A binder for this site faced a problem of mixed chemistry: aromatic and aliphatic side chains lay among charged and polar groups, and covering the former risked stripping water from the latter without supplying new partners. The target was a nuclear transport factor 2 family protein from Hyphomicrobiales, and the binder was a 117-residue nanobody, numbered sequentially rather than by an antibody scheme.

Target sequence: MSDHAETIRKLYAAFVADDRTTAESLIAPGFTFTSPHDDALDRDAYFQTCWPNGGKIEDISVETVLVEGDTAYATYKATAPGGRTFRNVEVFTFDGRLVATVDVYFGAERVNGAFAAKPRS

Starting nanobody: EVQLVESGGGLVQPGGSLRLSCVGSGRSLSIYITGWYRQAPGQEPEFLARITTTGRIDYADSVKGRFTISRDLAKSTVYLQMDYLKPEDTAVYYCNAGFPFSPLGAWGQGTQVTVSS

All structures and outcomes described here were computed, and none was measured. The starting nanobody, which could not be placed reliably on the target, served as the first running best.

## Positions 33 and 103

The first mutant changed isoleucine 33 to histidine in CDR1 and proline 103 to phenylalanine in CDR3. Neither original residue had assignable contacts. For this pair, predicted binding was weaker than the running best's. The placement remained uncertain, leaving no structural explanation.

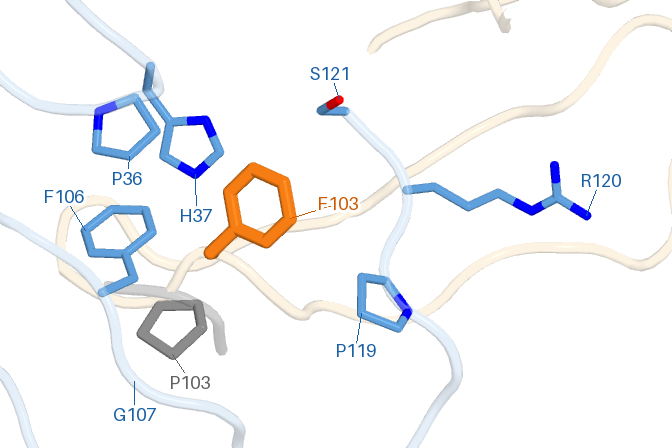
Proline 103 to phenylalanine, with the old side chain gray, the new one orange and target residues, including His37, Phe106 and Pro119, blue. Each close-up shows one of several predicted models, with close polar atoms joined by dashes; a bond that most other predictions lack is treated as absent in the text.

## Positions 53 and 104

Threonine 53 to isoleucine in CDR2 was combined with leucine 104 to serine in CDR3, again without known contacts. Introducing them lowered the predicted affinity. No dependable complex emerged, and their effects could not be separated.

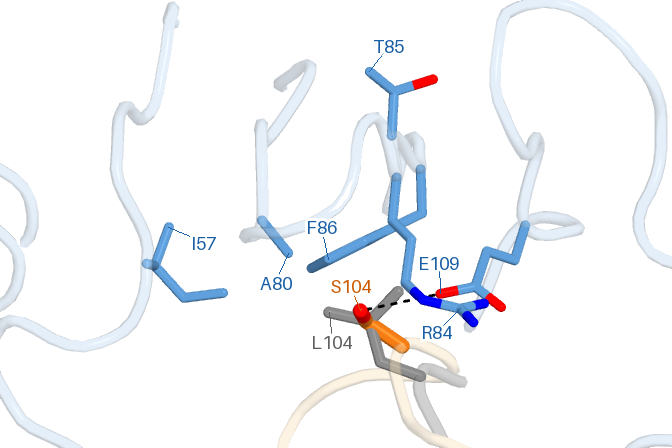
Leucine 104 to serine, with target Ile57, Arg84, Phe86 and Glu109.

## Position 104

Leucine 104 to phenylalanine exchanged a branched side chain, its partners still unknown, for an aromatic ring. Afterwards the binder was predicted to bind more loosely. Its position stayed unresolved, so contacts offered no reason.

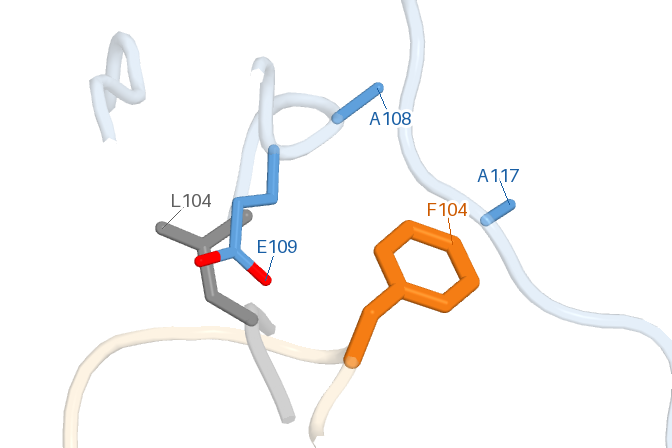
Leucine 104 to phenylalanine near target Ala108, Glu109 and Ala117, with the old binder laid onto the new pose.

## Positions 56 and 103

Arginine 56 to lysine in CDR2 accompanied proline 103 to lysine, both at positions without established partners. Carrying these lysines, the binder was expected to bind worse than the running best. Once more, no trustworthy interface was available to interpret.

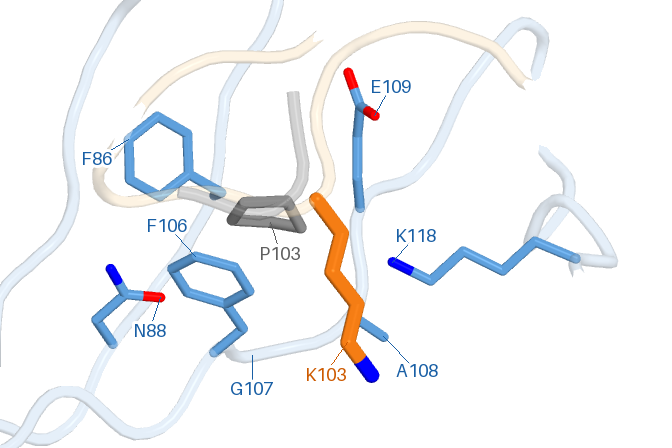
Proline 103 to lysine, with target Phe86, Phe106, Glu109 and Lys118.

## Positions 31 and 105

Isoleucine 31 to proline in CDR1 was paired with glycine 105 to alanine in CDR3, where contacts were likewise undefined. Predicted binding was stronger, and this mutant became the running best.

A credible complex now appeared. Pro31 lay against target Pro52 and hydrogen-bonded through its backbone to target Asn53, while the Ala105 backbone bonded to target Arg84. Both replacements restrict backbone motion and may have helped order the loops, although their shares were not separable here.

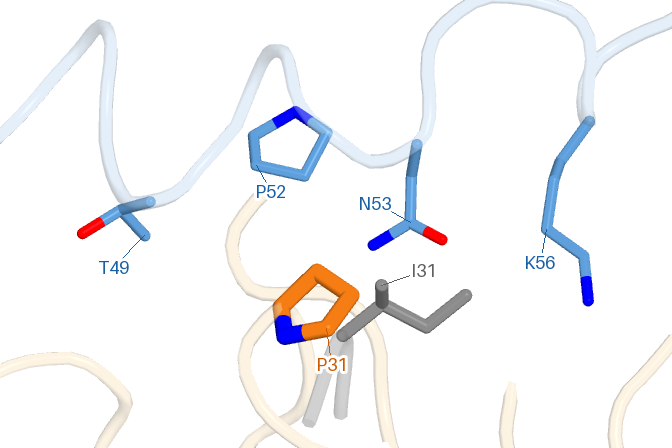
Isoleucine 31 to proline, with target Thr49, Pro52, Asn53 and Lys56.

## Positions 52 and 102

This mutant changed threonine 52 to isoleucine and serine 102 to threonine. In the binder, Thr52 of CDR2 had grazed target Asp38, and Ser102 of CDR3 had rested on target Phe86. The replacements lowered the predicted affinity, and the placement became unreliable. A hydrocarbon beside a carboxylate or added bulk at 102 could have been responsible.

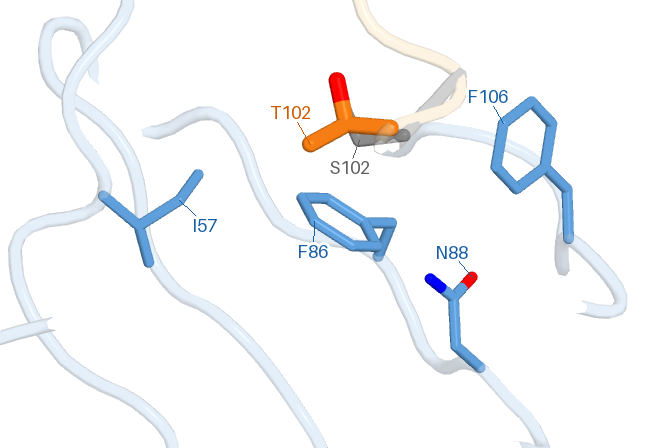
Serine 102 to threonine, with target Ile57, Phe86, Asn88 and Phe106.

## Position 104 with glycine

Leucine 104 to glycine removed a side chain that had lain against target Arg84, Phe86 and Glu109. The binder was then predicted to bind far more loosely and had no settled position. Leucine had probably covered the aromatic ring and the aliphatic stems of the charged residues, which glycine could not do.

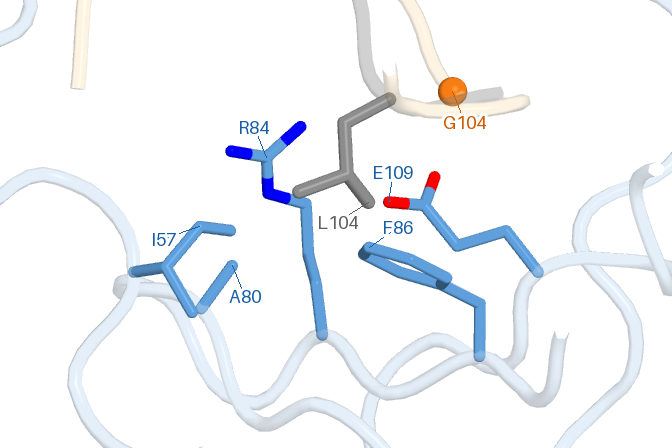
Leucine 104 to glycine, with target Arg84, Phe86 and Glu109.

## Position 100

Proline 100 to arginine altered a CDR3 residue that touched target Thr49 and made a backbone hydrogen bond to target Ser35. Carrying arginine, the binder was expected to bind worse than the running best. No reliable complex remained; despite the nearby target Asp38, a long, flexible cation apparently suited this partly nonpolar spot poorly.

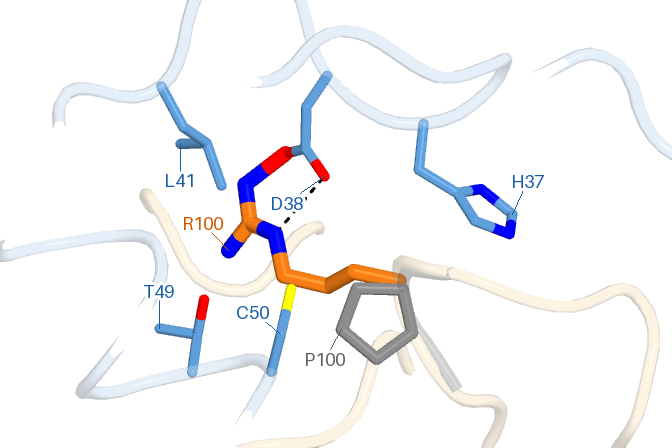
Proline 100 to arginine, with target His37, Asp38, Leu41 and Thr49.

## Positions 53 and 100

Threonine 53 to tyrosine was combined with proline 100 to tyrosine. Both old residues had touched target Thr49, with binder Thr53 also hydrogen-bonding to it. For this mutant, predicted binding was far stronger, and it became the running best.

Tyr53 spread across target Ala45, Gln48 and Thr49. Tyr100 kept the backbone bond to target Ser35, met target His37, Asp38, Leu41 and Thr49, and hydrogen-bonded to that aspartate. Binder Pro31 also reached target Thr49. The rings plausibly buried more surface while supplying a polar partner, but the gain belonged to the pair.

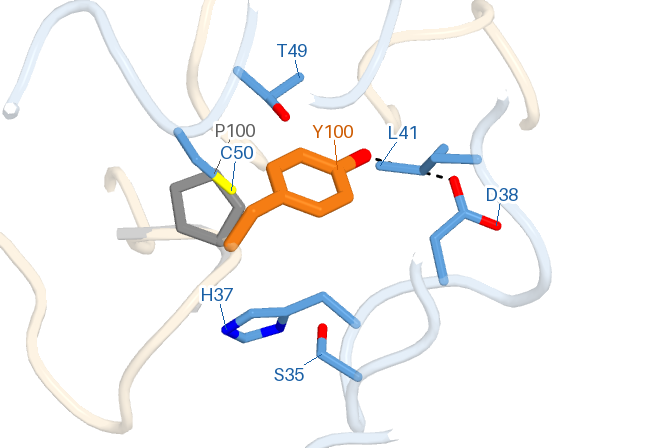
Proline 100 to tyrosine, with target Ser35, His37, Asp38, Leu41 and Thr49.

## Position 102

Serine 102 to leucine enlarged a small residue adjoining target Phe86. Introducing it sharply lowered the predicted affinity. Leu102 touched target Ile57 as well as Phe86, but binder Phe101 lost its contact with that isoleucine and its backbone bond to target Asn88. The leucine seemed to have crowded out its neighbour.

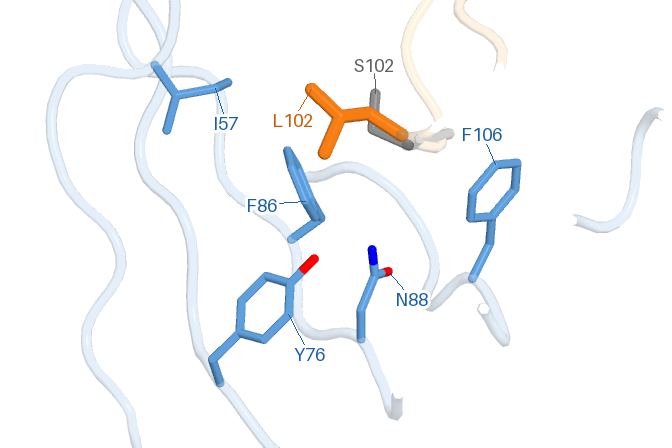
Serine 102 to leucine, with target Ile57, Tyr76, Phe86 and Asn88.

## Position 101

Phenylalanine 101 to methionine replaced a CDR3 ring seated among target Phe15, Cys50, Asn53 and Ile57, with its backbone bonded to target Asn88. After this change, predicted binding was far looser and the placement doubtful. Hydrophobicity alone appeared insufficient, perhaps because a flexible thioether could not fill the space as a flat ring did.

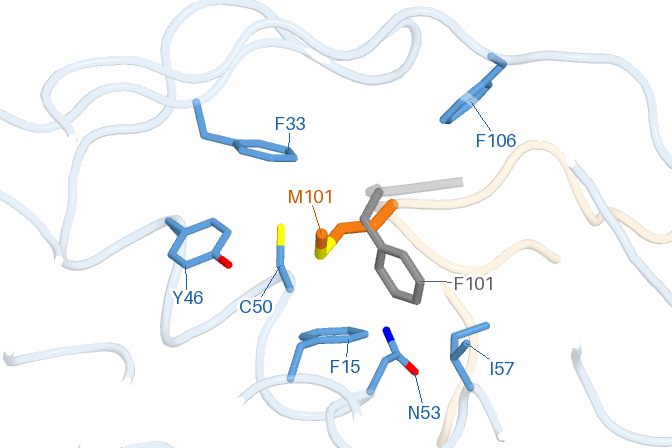
Phenylalanine 101 to methionine, with target Phe15, Cys50, Asn53 and Ile57.

## Position 100 with phenylalanine

Tyrosine 100 to phenylalanine removed only the hydroxyl from a residue that contacted target His37, Leu41 and Thr49 and hydrogen-bonded to target Asp38. Carrying phenylalanine, the binder was expected to bind far worse than the running best, and it could no longer be positioned with confidence. A ring here evidently needed its hydroxyl, probably to satisfy the carboxylate it covered.

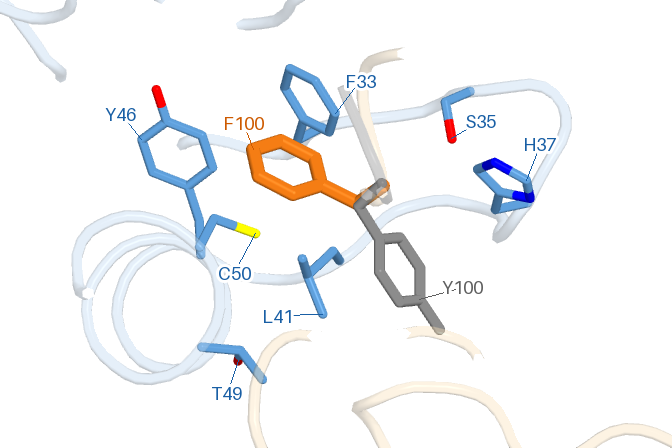
Tyrosine 100 to phenylalanine, with target Ser35, His37, Leu41 and Thr49.

## Positions 31 and 53

Proline 31 to isoleucine and tyrosine 53 to threonine restored the starting residues. Pro31 had touched target Thr49 and Pro52, and Tyr53 had covered target Ala45, Gln48 and Thr49. Predicted binding was weaker than the running best's.

Ile31 retained only target Pro52, and Thr53 only target Thr49, regaining its hydrogen bond. Elsewhere, binder Arg50 bonded to the backbone of target His37, and binder Phe101 reached target Phe33. These gains apparently failed to offset the reduced coverage, which could not be blamed on either reversion alone.

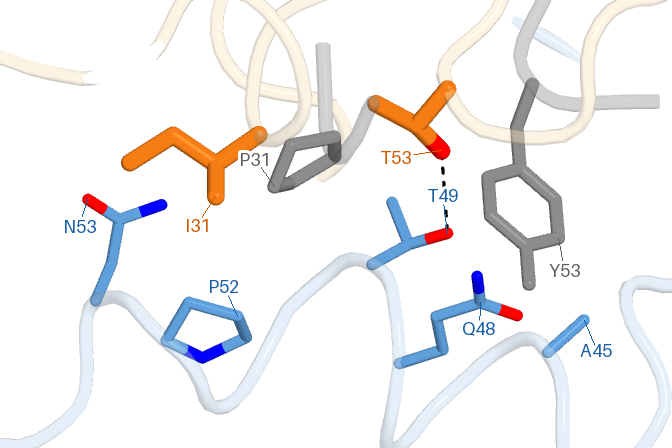
Proline 31 to isoleucine and tyrosine 53 to threonine, with target Ala45, Gln48, Thr49 and Pro52.

## Position 33

Isoleucine 33 to alanine shortened a side chain lying against target His37. Introducing it raised the predicted affinity, and this mutant became the running best. Ala33 still touched the histidine, while binder Thr52 and Thr54 gained hydrogen bonds to target Asp38, with Thr54 also pressing against it. Removing bulk may have let CDR2 approach the aspartate more closely.

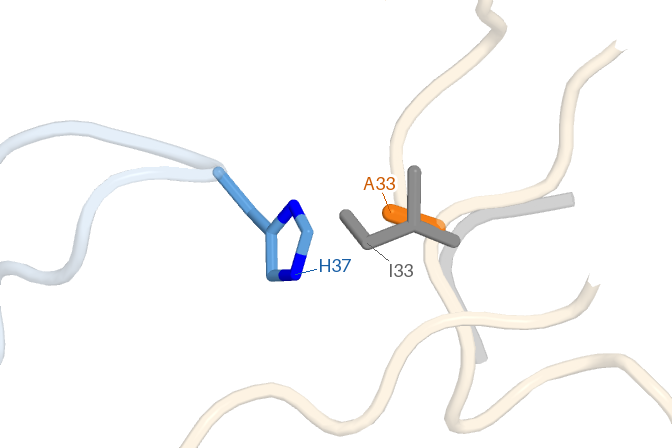
Isoleucine 33 to alanine, with target His37.

## Position 105

Alanine 105 to glycine reverted a residue whose backbone bonded to target Arg84. The binder was then predicted to bind far more loosely and lacked a dependable placement. Since glycine could form the same bond, alanine's contribution was probably conformational, steadying the end of CDR3.

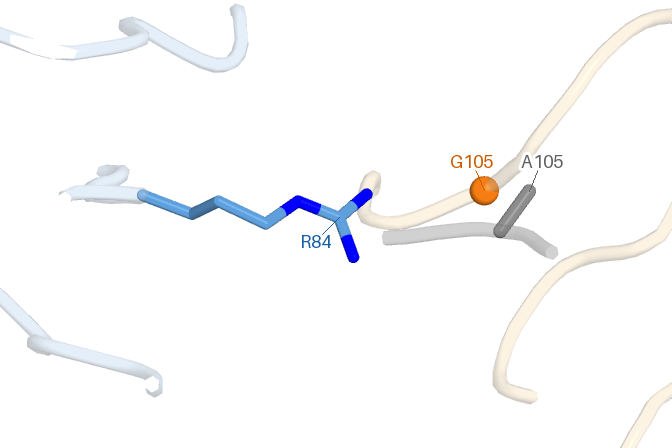
Alanine 105 to glycine, with target Arg84.

## Position 104 revisited

Leucine 104 to phenylalanine was repeated, now with the leucine modelled against target Arg84, Phe86 and Glu109. Carrying the ring, the binder was expected to bind far worse than the running best, and the complex became uncertain. Together with the glycine result, this suggested a requirement for leucine's size and shape.

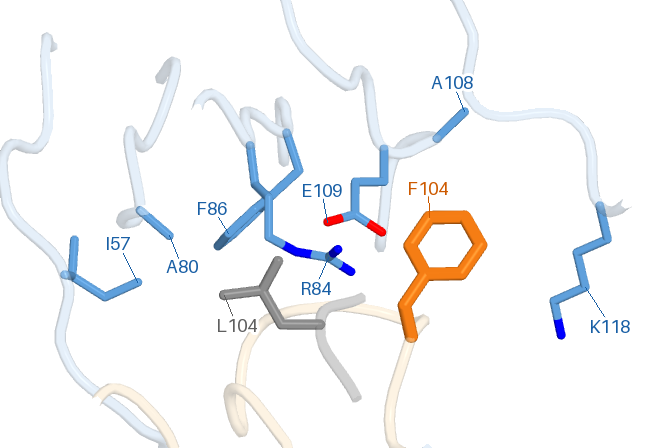
Leucine 104 to phenylalanine, with target Ile57, Arg84, Phe86 and Glu109.

## Position 103

Proline 103 to glycine removed a ring nestled against target Phe86, Phe106 and Glu109. Predicted binding was far weaker than the running best's, with no reliable placement. Proline probably provided both a compact surface for the aromatics and a constraint on the loop.

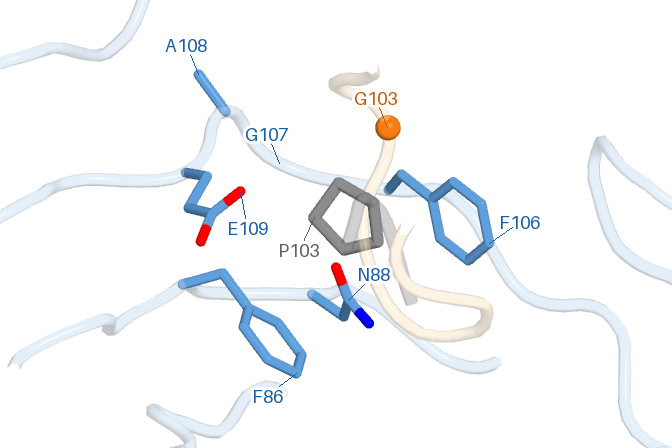
Proline 103 to glycine, with target Phe86, Phe106 and Glu109.

## Positions 33 and 56

Alanine 33 to valine was paired with arginine 56 to tyrosine. Ala33 had touched target His37, while Arg56 had bonded to that histidine's backbone and formed a salt bridge with target Asp38. The replacements greatly lowered the predicted affinity and left the placement unresolved. Losing the charge pair was a plausible cause, particularly as the larger isoleucine had been accommodated at 33, but neither change was isolated.

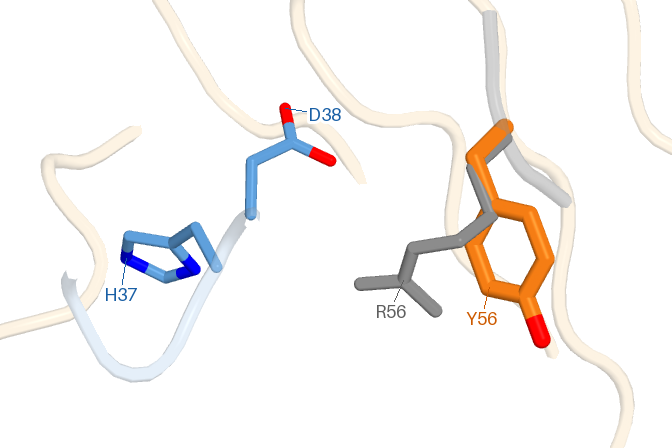
Arginine 56 to tyrosine, with target His37 and Asp38 and the mutant laid onto the earlier design's pose.

## The preferred interface

The best design overall carried Pro31, Ala33, Tyr53, Tyr100 and Ala105. It had a confidently modelled interface and was predicted to bind far better than the starting nanobody.

Final nanobody: EVQLVESGGGLVQPGGSLRLSCVGSGRSLSPYATGWYRQAPGQEPEFLARITYTGRIDYADSVKGRFTISRDLAKSTVYLQMDYLKPEDTAVYYCNAGFYFSPLAAWGQGTQVTVSS

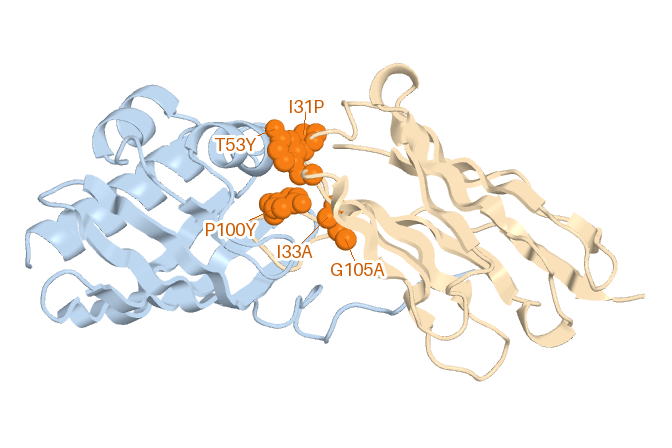
The whole final complex, with the target pale blue, the binder pale orange and side chains differing from the start as orange spheres.

The predictions favored a closely fitted CDR3. This meant a hydroxyl-bearing ring at binder position 100 for target Asp38, phenylalanine at 101 against target Phe15 and Ile57, a small serine at 102, and Pro103 and Leu104 around target Phe86, with Ala105 apparently steadying the loop.

Beyond CDR3, they favored a small residue at binder position 33, with the hydroxyls of Thr52 and Thr54 and the charge of Arg56 gathered on target Asp38. Binder Pro31 and Tyr53, supported only in combination, covered the region around target Thr49. In the framework, Glu1 and Glu44 paired with target Arg84 and Lys118 respectively, and Pro45, Tyr94 and Trp107 met target Pro119, though these positions were never varied.

The changes to avoid, according to the predictions, were glycine at binder positions 103 to 105, extra bulk at 102 or 104, methionine at 101, and arginine or a ring without its hydroxyl at 100.